The target is a fibronectin type-II domain-containing protein from Artiodactyla.

Target sequence: EGKCFFPFRYRDGIFYDCVQFKVKHKWCSLNETYEGYWKYCSEEDFAKCVFPFWYRRLIYWECTEDGDSFGKAWCSLTRNYNKDRIWKYCD

Starting antibody Fv, with the heavy chain (HC) and light chain (LC) each numbered sequentially: VH: QVQLVQSGAEVKKPGASVKVSCKASGYTFTSYSIHWVRQAPGQGLEWMGYIDPFSGSTKYHQNFKDRVTMTRDTSISTAYMELSRLRSDDTAVYYCARFDADPDSDDDKDYWGQGTTVTVSS VL: DIVMSQSPSSLSASVGDRVTITCKSSQSLTLESFGKNFLAWYQQKPGKSPKLLIYWADKLQSGVPDRFSGSGSGTDFTLTISSLQPEDFATYYCQQSYREYTFGQGTKLEIK

Predicted starting complex, target first:
């Protein structure tokens, strides 16, 4: 009975995806500010790439290494990364 | 004033390689991708791929991915396109370009190099 | 790969004529989430680099005369020149930027 609330505040951070702090599995808050209501994440709870997304002057239909100093593939979690700056690495 | 200035014309034999340069000025080189487009004599425009100058990552059109290498040198704001195992049908004018597109803006601008003629003949 | 087909391949016209050039794509270039058609029109004169005329199917690039206009959506697009001028004799290309930036084969517009 509960739906992950994204973004959520926990300690001093704001999180847009499930997190893993000192527990075995990833979890999310059920409220905007974590107040003890949470759940472990299942497959459908994890943040998903939004395709297509804008980054700089290009439209991306898939994960990209563009702009990442580590050369890892990533994606935006909104359709306009330039505006929202919310992203995740792709696995 | 954004400018893209390309290296001069080249004559090559089949089987050789060619490396064309594109020097950018008037903007922050690492902030915009550089695309490469070629045009054979009497033919249309053919997109080859792009490079992200910040990371060096590339995307190539499937027709070129086995023969093209795009690189850059950020210290001199220059992009490069190298095409290997040249054939006579690679004879073309090669352009570099900076395409601007933003779906939340109506202010798009393109900048193109002057073109580099590459001739492949026996 | 998105294939772009232009028609006609060439045409002859006189100064003052109204000209239409069509472009068809093998799949829709309309992305409803952005409210845009990812189609541009370019003009190219011999020995010169292409020049952007129209972007997002119907938006006139800055500095381009308003006798040029674009229309269409989905897979069917049209470039119109309402009253040809001597400087308009050139080759015209459509280009999709939906995926991988491919061009139409071009339409050569010649003076009659």
């Amino acid at each position: 009975e509960g739906k992950c609330f994204f973004p959520f505040r926990y300690r001093d951070g704001i999180f847009y995806d499930c997190v893993q702090f000192k527990v075995k599995h990833k979890w999310c808050s059920l409220n905007e500010t974590y107040e003890g209501y949470w759940k472990y994440c299942s497959e459908e709870d994890f943040a998903k790439c939004v395709f297509p997304f804008w980054y700089r002057r290009l439209i991306y239909w898939e994960c990209t290494e563009d702009g990442d100093s580590f050369g890892k593939a990533w994606c935006s979690l909104t359709r306009n990364y330039n505006k929202d700056r919310i992203w995740k690495y792709c696995d | 004033q954004v400018q893209l200035v390309q290296s001069g014309a080249e004559v090559k034999k089949p089987g050789a390689s060619v490396k064309v340069s594109c020097k950018a000025s008037g903007y922050t080189f690492t902030s915009y991708s550089i695309h490469w487009v070629r045009q054979a004599p009497g033919q249309g425009l053919e997109w080859m791929g792009y490079i992200d100058p910040f990371s060096g990552s590339t995307k190539y059109h499937q027709n070129f991915k086995d023969r093209v290498t795009m690189t850059r040198d950020t210290s001199i704001s220059t992009a490069y396109m190298e095409l290997s195992r040249l054939r006579s049908d690679d004879t073309a004018v090669y352009y570099c370009a900076r395409f601007d597109a933003d779906p939340d803006s109506d202010d798009d601008k393109d900048y193109w190099g002057q073109g580099t003629t590459v001739t492949v003949s026996s | 790969d998105i294939v772009m087909s232009q028609s006609p391949s060439s045409l002859s016209a006189s100064v003052g004529d109204r000209v239409t050039i069509t472009c068809k794509s093998s799949q829709s270039l309309t992305l409803e989430s952005f409210g845009k058609n990812f189609l541009a029109w370019y003009q190219q004169k011999p020995g010169k680099s292409p020049k952007l005329l129209i972007y997002w199917a119907d938006k006139l690039q800055s500095g381009v005369p308003d006798r040029f206009s674009g229309s269409g959506s989905g897979t069917d697009f049209t470039l119109t020149i309402s009253s040809l001028q001597p400087e308009d004799f050139a080759t015209y290309y459509c280009q999709q930027s939906y995926r991988e930036y491919t061009f139409g084969q071009g339409t050569k517009l010649e003076i009659k």

None of these antibodies has been made or assayed, so every structure and binding effect is a prediction.

## Mutant 1: HC F54K and A101G

Together, HC F54K in CDR-H2 and HC A101G in CDR-H3 are predicted to be beneficial. The starting antibody cannot be placed reliably on the target, whereas the mutant rests HC K54 against target G67, with HC G101 just grazing target R57. Lysine may suit the acidic target loop around G67, and glycine may free the CDR-H3 backbone, but their effects cannot be separated. Both enter the parent sequence, the best design so far, on which further mutants are built.

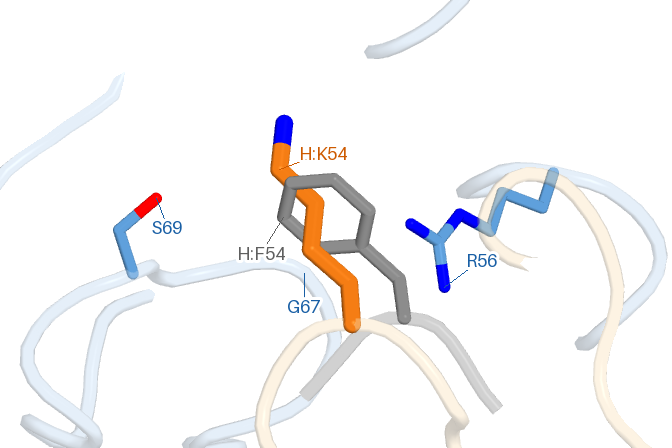
HC F54K near target R56, G67 and S69, with the old side chain in gray, the new one in orange and target residues in blue. In every panel, a dashed line is a polar contact in that particular model; the text counts only contacts that most of the models share.

## Mutant 2: HC S31N

In CDR-H1, HC S31N is predicted to be neutral. Serine only brushes target R56, while asparagine forms a backbone hydrogen bond with it, and elsewhere LC F34 meets target N80. These added contacts bring no evident advantage, and the parent sequence keeps serine.

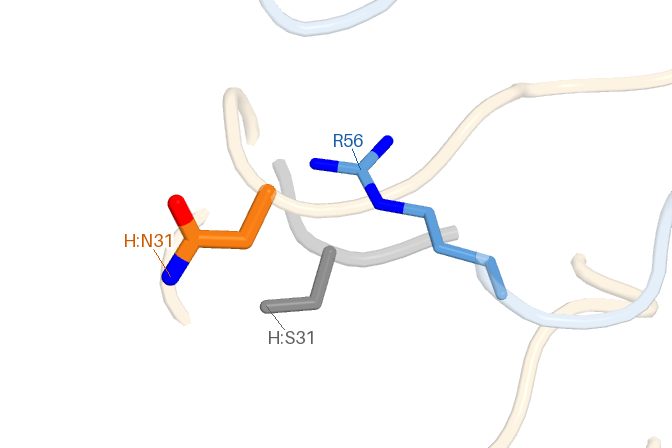
HC S31N beside target R56.

## Mutant 3: HC S55T and S57V

With HC S55T and S57V, both in CDR-H2, predicted binding is weaker. In the parent sequence, HC S55 hydrogen-bonds to the backbone of target E65, while HC S57 lies against E65 and hydrogen-bonds to target D66. The mutant has no dependable binding geometry. Valine lacks a hydroxyl, and both new side chains are branched and may crowd the loop, so either could be responsible. Neither is kept.

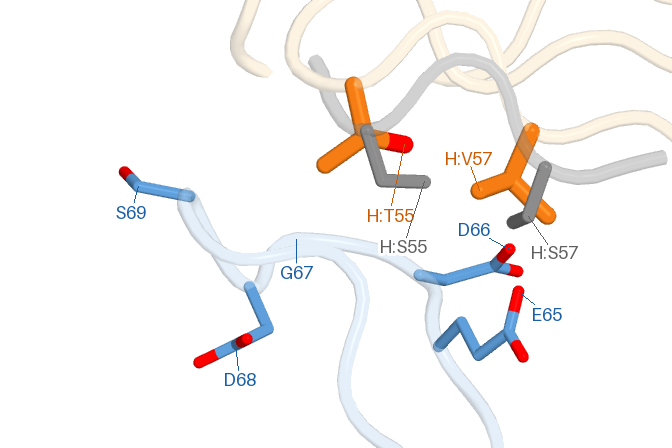
HC S55T and S57V with target residues E65 through S69.

## Mutant 4: HC T30P

The CDR-H1 replacement HC T30P is expected to neither help nor hurt. Proline preserves the backbone hydrogen bond to target R56, which suggests that the threonine side chain matters little. LC L31 also gains contact with target W61, but the parent sequence stays as it is.

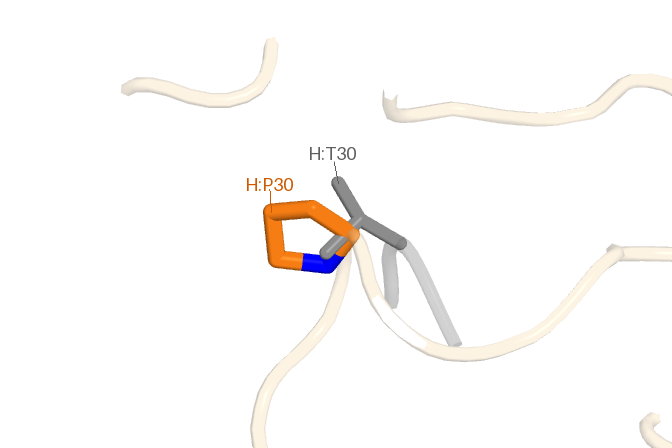
HC T30P, with no target residue near enough to be drawn.

## Mutant 5: LC L31I

The modelled interface improves with LC L31I in CDR-L1. Leucine touches target P52, whereas isoleucine reaches target I59 and W61 as well. Moving the branch closer to the backbone seems to fit this hydrophobic patch better without adding size. Elsewhere, HC D104 gains a salt bridge to target R79. The replacement is carried forward.

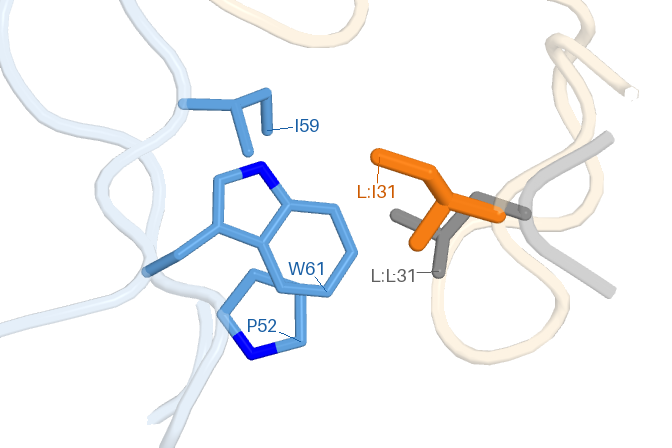
LC L31I among target P52, I59 and W61.

## Mutant 6: HC D52Y

HC D52Y, in CDR-H2, is predicted to be strongly deleterious. The aspartate forms a salt bridge with target R56 and a hydrogen bond to the backbone of target G67, despite lying against the similarly charged target D66. With tyrosine, the antibody has no reliable placement. Losing the charge and adding a large ring probably disrupts a compact polar network, and aspartate is retained.

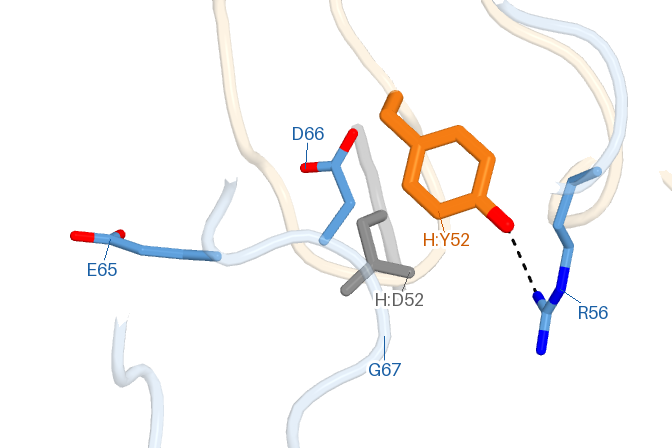
HC D52Y near target R56, E65, D66 and G67.

## Mutant 7: HC D108M

HC D108M, in CDR-H3, is predicted to stabilize the complex greatly. Aspartate makes a salt bridge with target R57; methionine gives this up and lies against both target W54 and R57. The rest of the loop engages too: HC D100 and G101 gain backbone hydrogen bonds to target R57 and N82, respectively, and HC P103 meets target N80.

A flexible nonpolar side chain can cover a tryptophan ring and the aliphatic stem of an arginine. Here that appears to be worth more than an ion pair, whose partners must shed water to meet. Methionine joins the parent sequence.

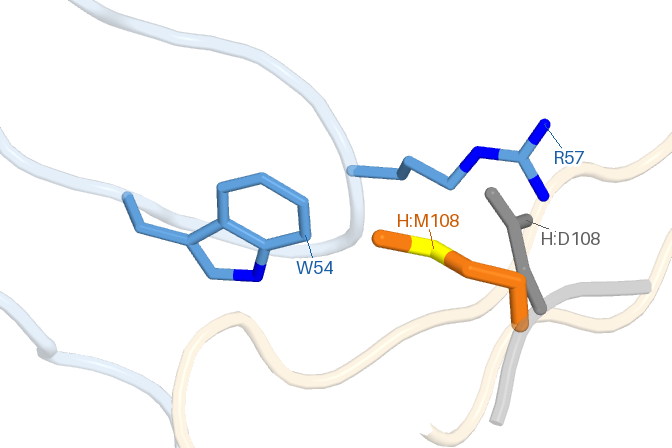
HC D108M beside target W54 and R57.

## Mutant 8: HC D100Y

Predicted binding is much weaker with HC D100Y in CDR-H3. The backbone hydrogen bond to target R57 gives way to a glancing contact. HC Y32 and D107 pick up interactions with that arginine, but the positive HC R98 also comes close to it. Meanwhile, HC S33, H35 and K54 lose their contacts with target R56, L58 and S69, respectively. The ring seems to force a wider rearrangement, and the replacement is dropped.

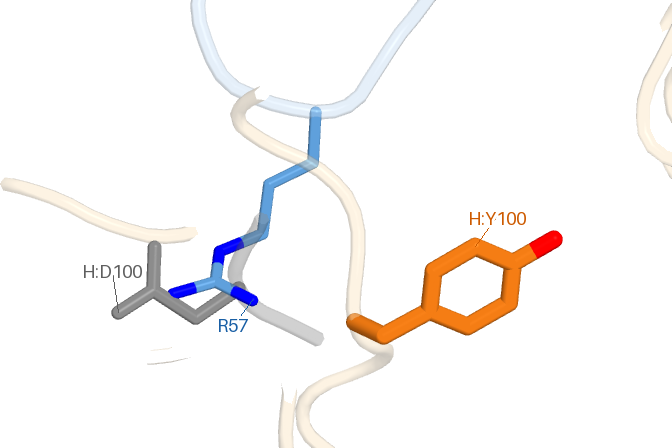
HC D100Y near target R57, with the old binder superimposed on the new pose.

## Mutant 9: HC Y50F

Removing a hydroxyl from CDR-H2 through HC Y50F is expected to hurt. Phenylalanine still touches target L58 but loses the tyrosine's packing and hydrogen bond with target D66. The backbone bond from HC G101 to target N82 also disappears. Tyrosine, which apparently serves a nonpolar and a polar neighbor at once, stays.

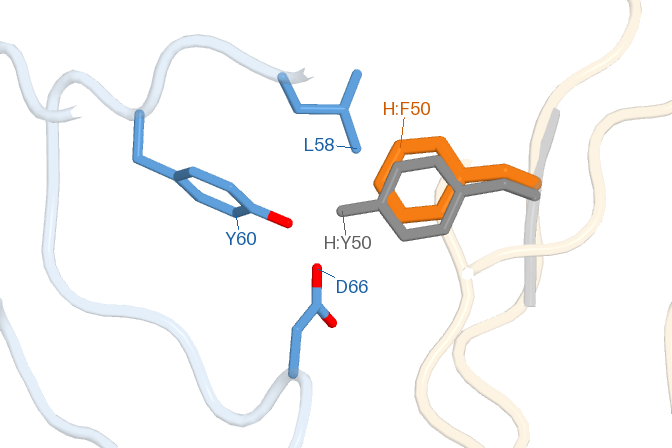
HC Y50F with target L58, Y60 and D66.

## Mutant 10: HC D52H

The modelled interface deteriorates sharply with HC D52H. Histidine still contacts target D66, but it offers target R56 a hydrogen bond in place of a salt bridge and no longer bonds to target G67. HC S33, K54 and G101 lose contacts as well. As with tyrosine, a larger, mostly uncharged ring seems a poor substitute for a small carboxylate, and it is not adopted.

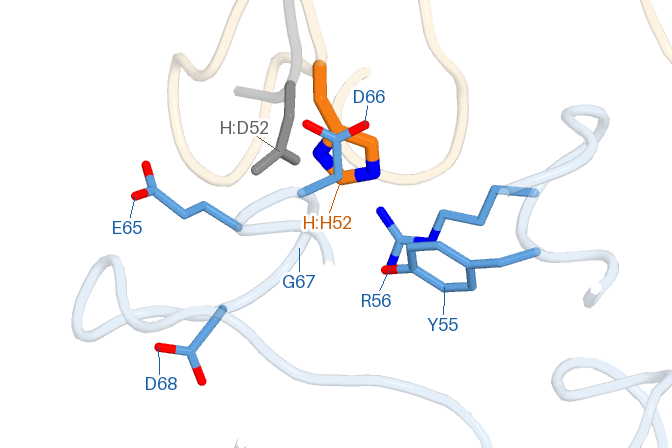
HC D52H with target Y55, R56 and E65 through D68.

## Mutant 11: HC Y32A and D52Y

Combining HC Y32A in CDR-H1 with HC D52Y is predicted to destabilize the complex. The antibody shifts, and HC Y52 lies against target T64 and E65, hydrogen-bonding to T64. HC position 32 trades a faint contact with target R56 for one with D66. HC S31 and S33 find new partners in target G67 and D66, but target R56 loses its salt bridge and its hydrogen bonds to HC T30, S31 and S33. The new arrangement apparently fails to compensate, and neither replacement is kept.

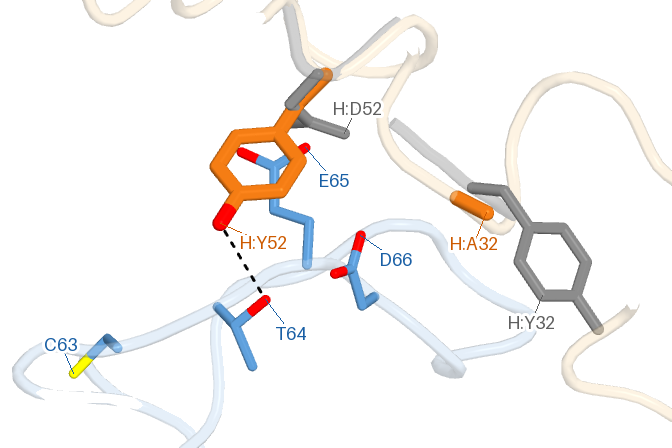
HC Y32A and D52Y near target C63 through D66, with the old binder superimposed on the new pose.

## Mutant 12: LC Y101W

In CDR-L3, LC Y101W is expected to hurt considerably. Tryptophan maintains contact with target L58 but loses the tyrosine's hydrogen bond to the backbone of target R57. The effect reaches HC S33, K54 and D100, which lose interactions with target R56, S69 and R57. The larger ring may disturb how both chains sit, so the parent sequence is left unchanged.

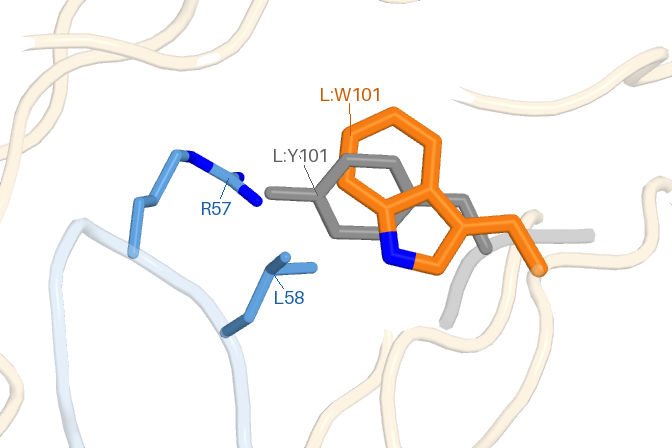
LC Y101W beside target R57 and L58.

## Mutant 13: HC D102K

The charge reversal HC D102K in CDR-H3 is predicted to be deleterious. Aspartate hydrogen-bonds to target N80, whereas lysine lies against target N82, close to the positive target R85. HC G101 loses its backbone bonds to target W54 and N82, and HC P103 leaves target N80. Repulsion plausibly displaces this stretch of the loop. Aspartate remains.

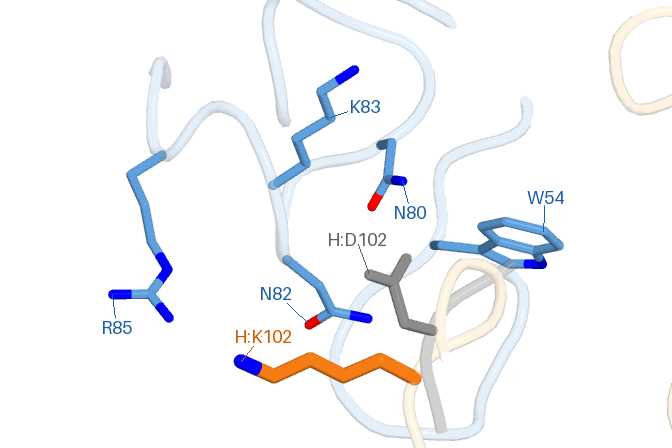
HC D102K with target W54, N80, N82, K83 and R85.

## Mutant 14: LC F34S

LC F34S, in CDR-L1, is predicted to destabilize the complex severely. Phenylalanine nestles among target W54, I59 and R79, while serine hardly reaches R79. HC S33 and H35 also lose contacts, and the salt bridge between HC D110 and target R57 breaks. A small polar residue presumably leaves this largely nonpolar surface uncovered, and the replacement is set aside.

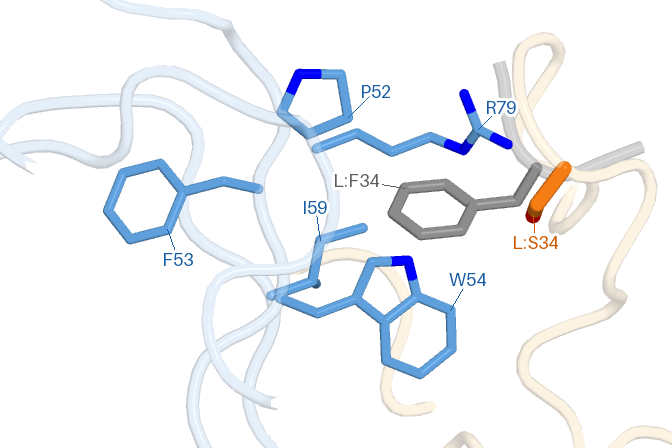
LC F34S with target P52, F53, W54, I59 and R79.

## Mutant 15: HC S31T

Predicted binding is essentially unchanged by HC S31T in CDR-H1. Threonine keeps the backbone hydrogen bond that serine now makes to target R56, and HC Y32 settles against the same arginine. As with asparagine, the tolerance probably reflects a contact made through the backbone. Serine stays.

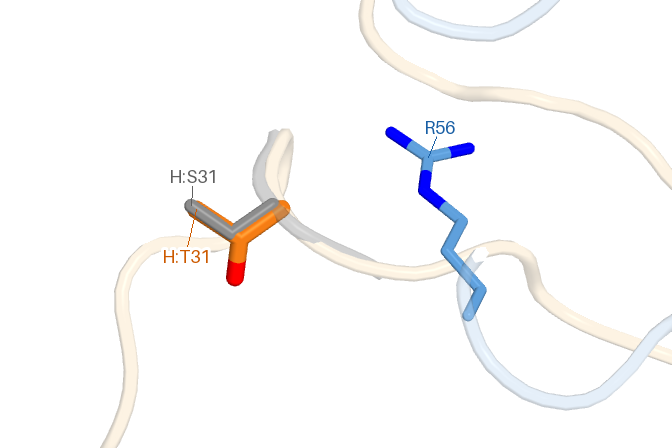
HC S31T next to target R56.

## Mutant 16: HC K59Y

With HC K59Y in CDR-H2, the modelled interface deteriorates. Lysine only skims target E62, tyrosine makes no lasting contact, and HC G101 loses its backbone bond to target N82. Loss of a longer-range attraction to the glutamate is possible, but the local contacts do not explain the result well. Lysine is retained.

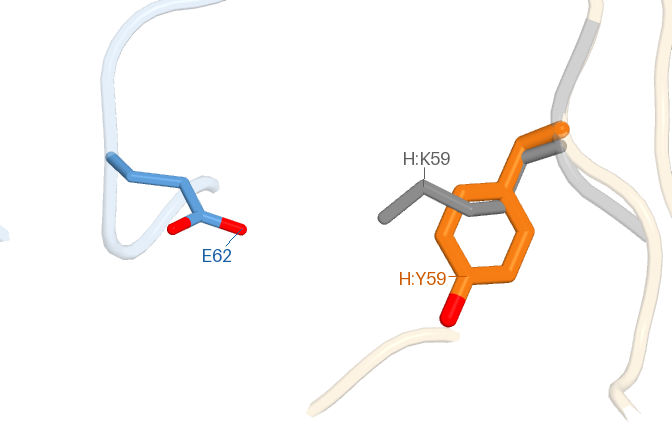
HC K59Y near target E62.

## What the predictions favor

The best design of the series is mutant 7, which carries HC F54K, A101G and D108M together with LC L31I. Its predicted binding is much stronger than that of the starting antibody, and its interface is modelled with confidence.

Final sequence: VH: QVQLVQSGAEVKKPGASVKVSCKASGYTFTSYSIHWVRQAPGQGLEWMGYIDPKSGSTKYHQNFKDRVTMTRDTSISTAYMELSRLRSDDTAVYYCARFDGDPDSDDMKDYWGQGTTVTVSS VL: DIVMSQSPSSLSASVGDRVTITCKSSQSLTIESFGKNFLAWYQQKPGKSPKLLIYWADKLQSGVPDRFSGSGSGTDFTLTISSLQPEDFATYYCQQSYREYTFGQGTKLEIK

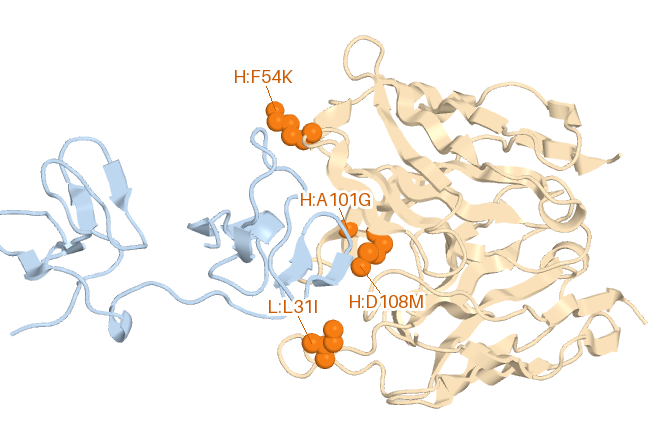
The whole final complex, with the target in pale blue, the binder in pale orange and side chains that differ from the start as orange spheres.

Around target R56 and the loop from E65 to G67, the predictions favor a precise polar network: a small acidic side chain at HC 52, a tyrosine at HC 50 that spans target L58 and D66, and serines at HC 55 and 57, which are tested only as a pair. HC 30 and 31 contact the target through the backbone and tolerate the replacements tried. Lysine at HC 54 and glycine at HC 101 are favored jointly.

On the surface formed by target P52, W54, I59 and W61, the models prefer well-fitted nonpolar side chains: isoleucine at LC 31, phenylalanine at LC 34 and methionine at HC 108. Target R57 still has polar partners in HC D110 and LC Y101, while the aspartates at HC 102 and 104 serve target N80 and R79.

The predictions argue against bulky rings at HC 52 or 100, tryptophan at LC 101, a small polar residue at LC 34, a positive charge at HC 102 and tyrosine at HC 59. Overall, they favor covering the target's hydrophobic surface while keeping the hydrogen bonds around its R56 and R57 intact.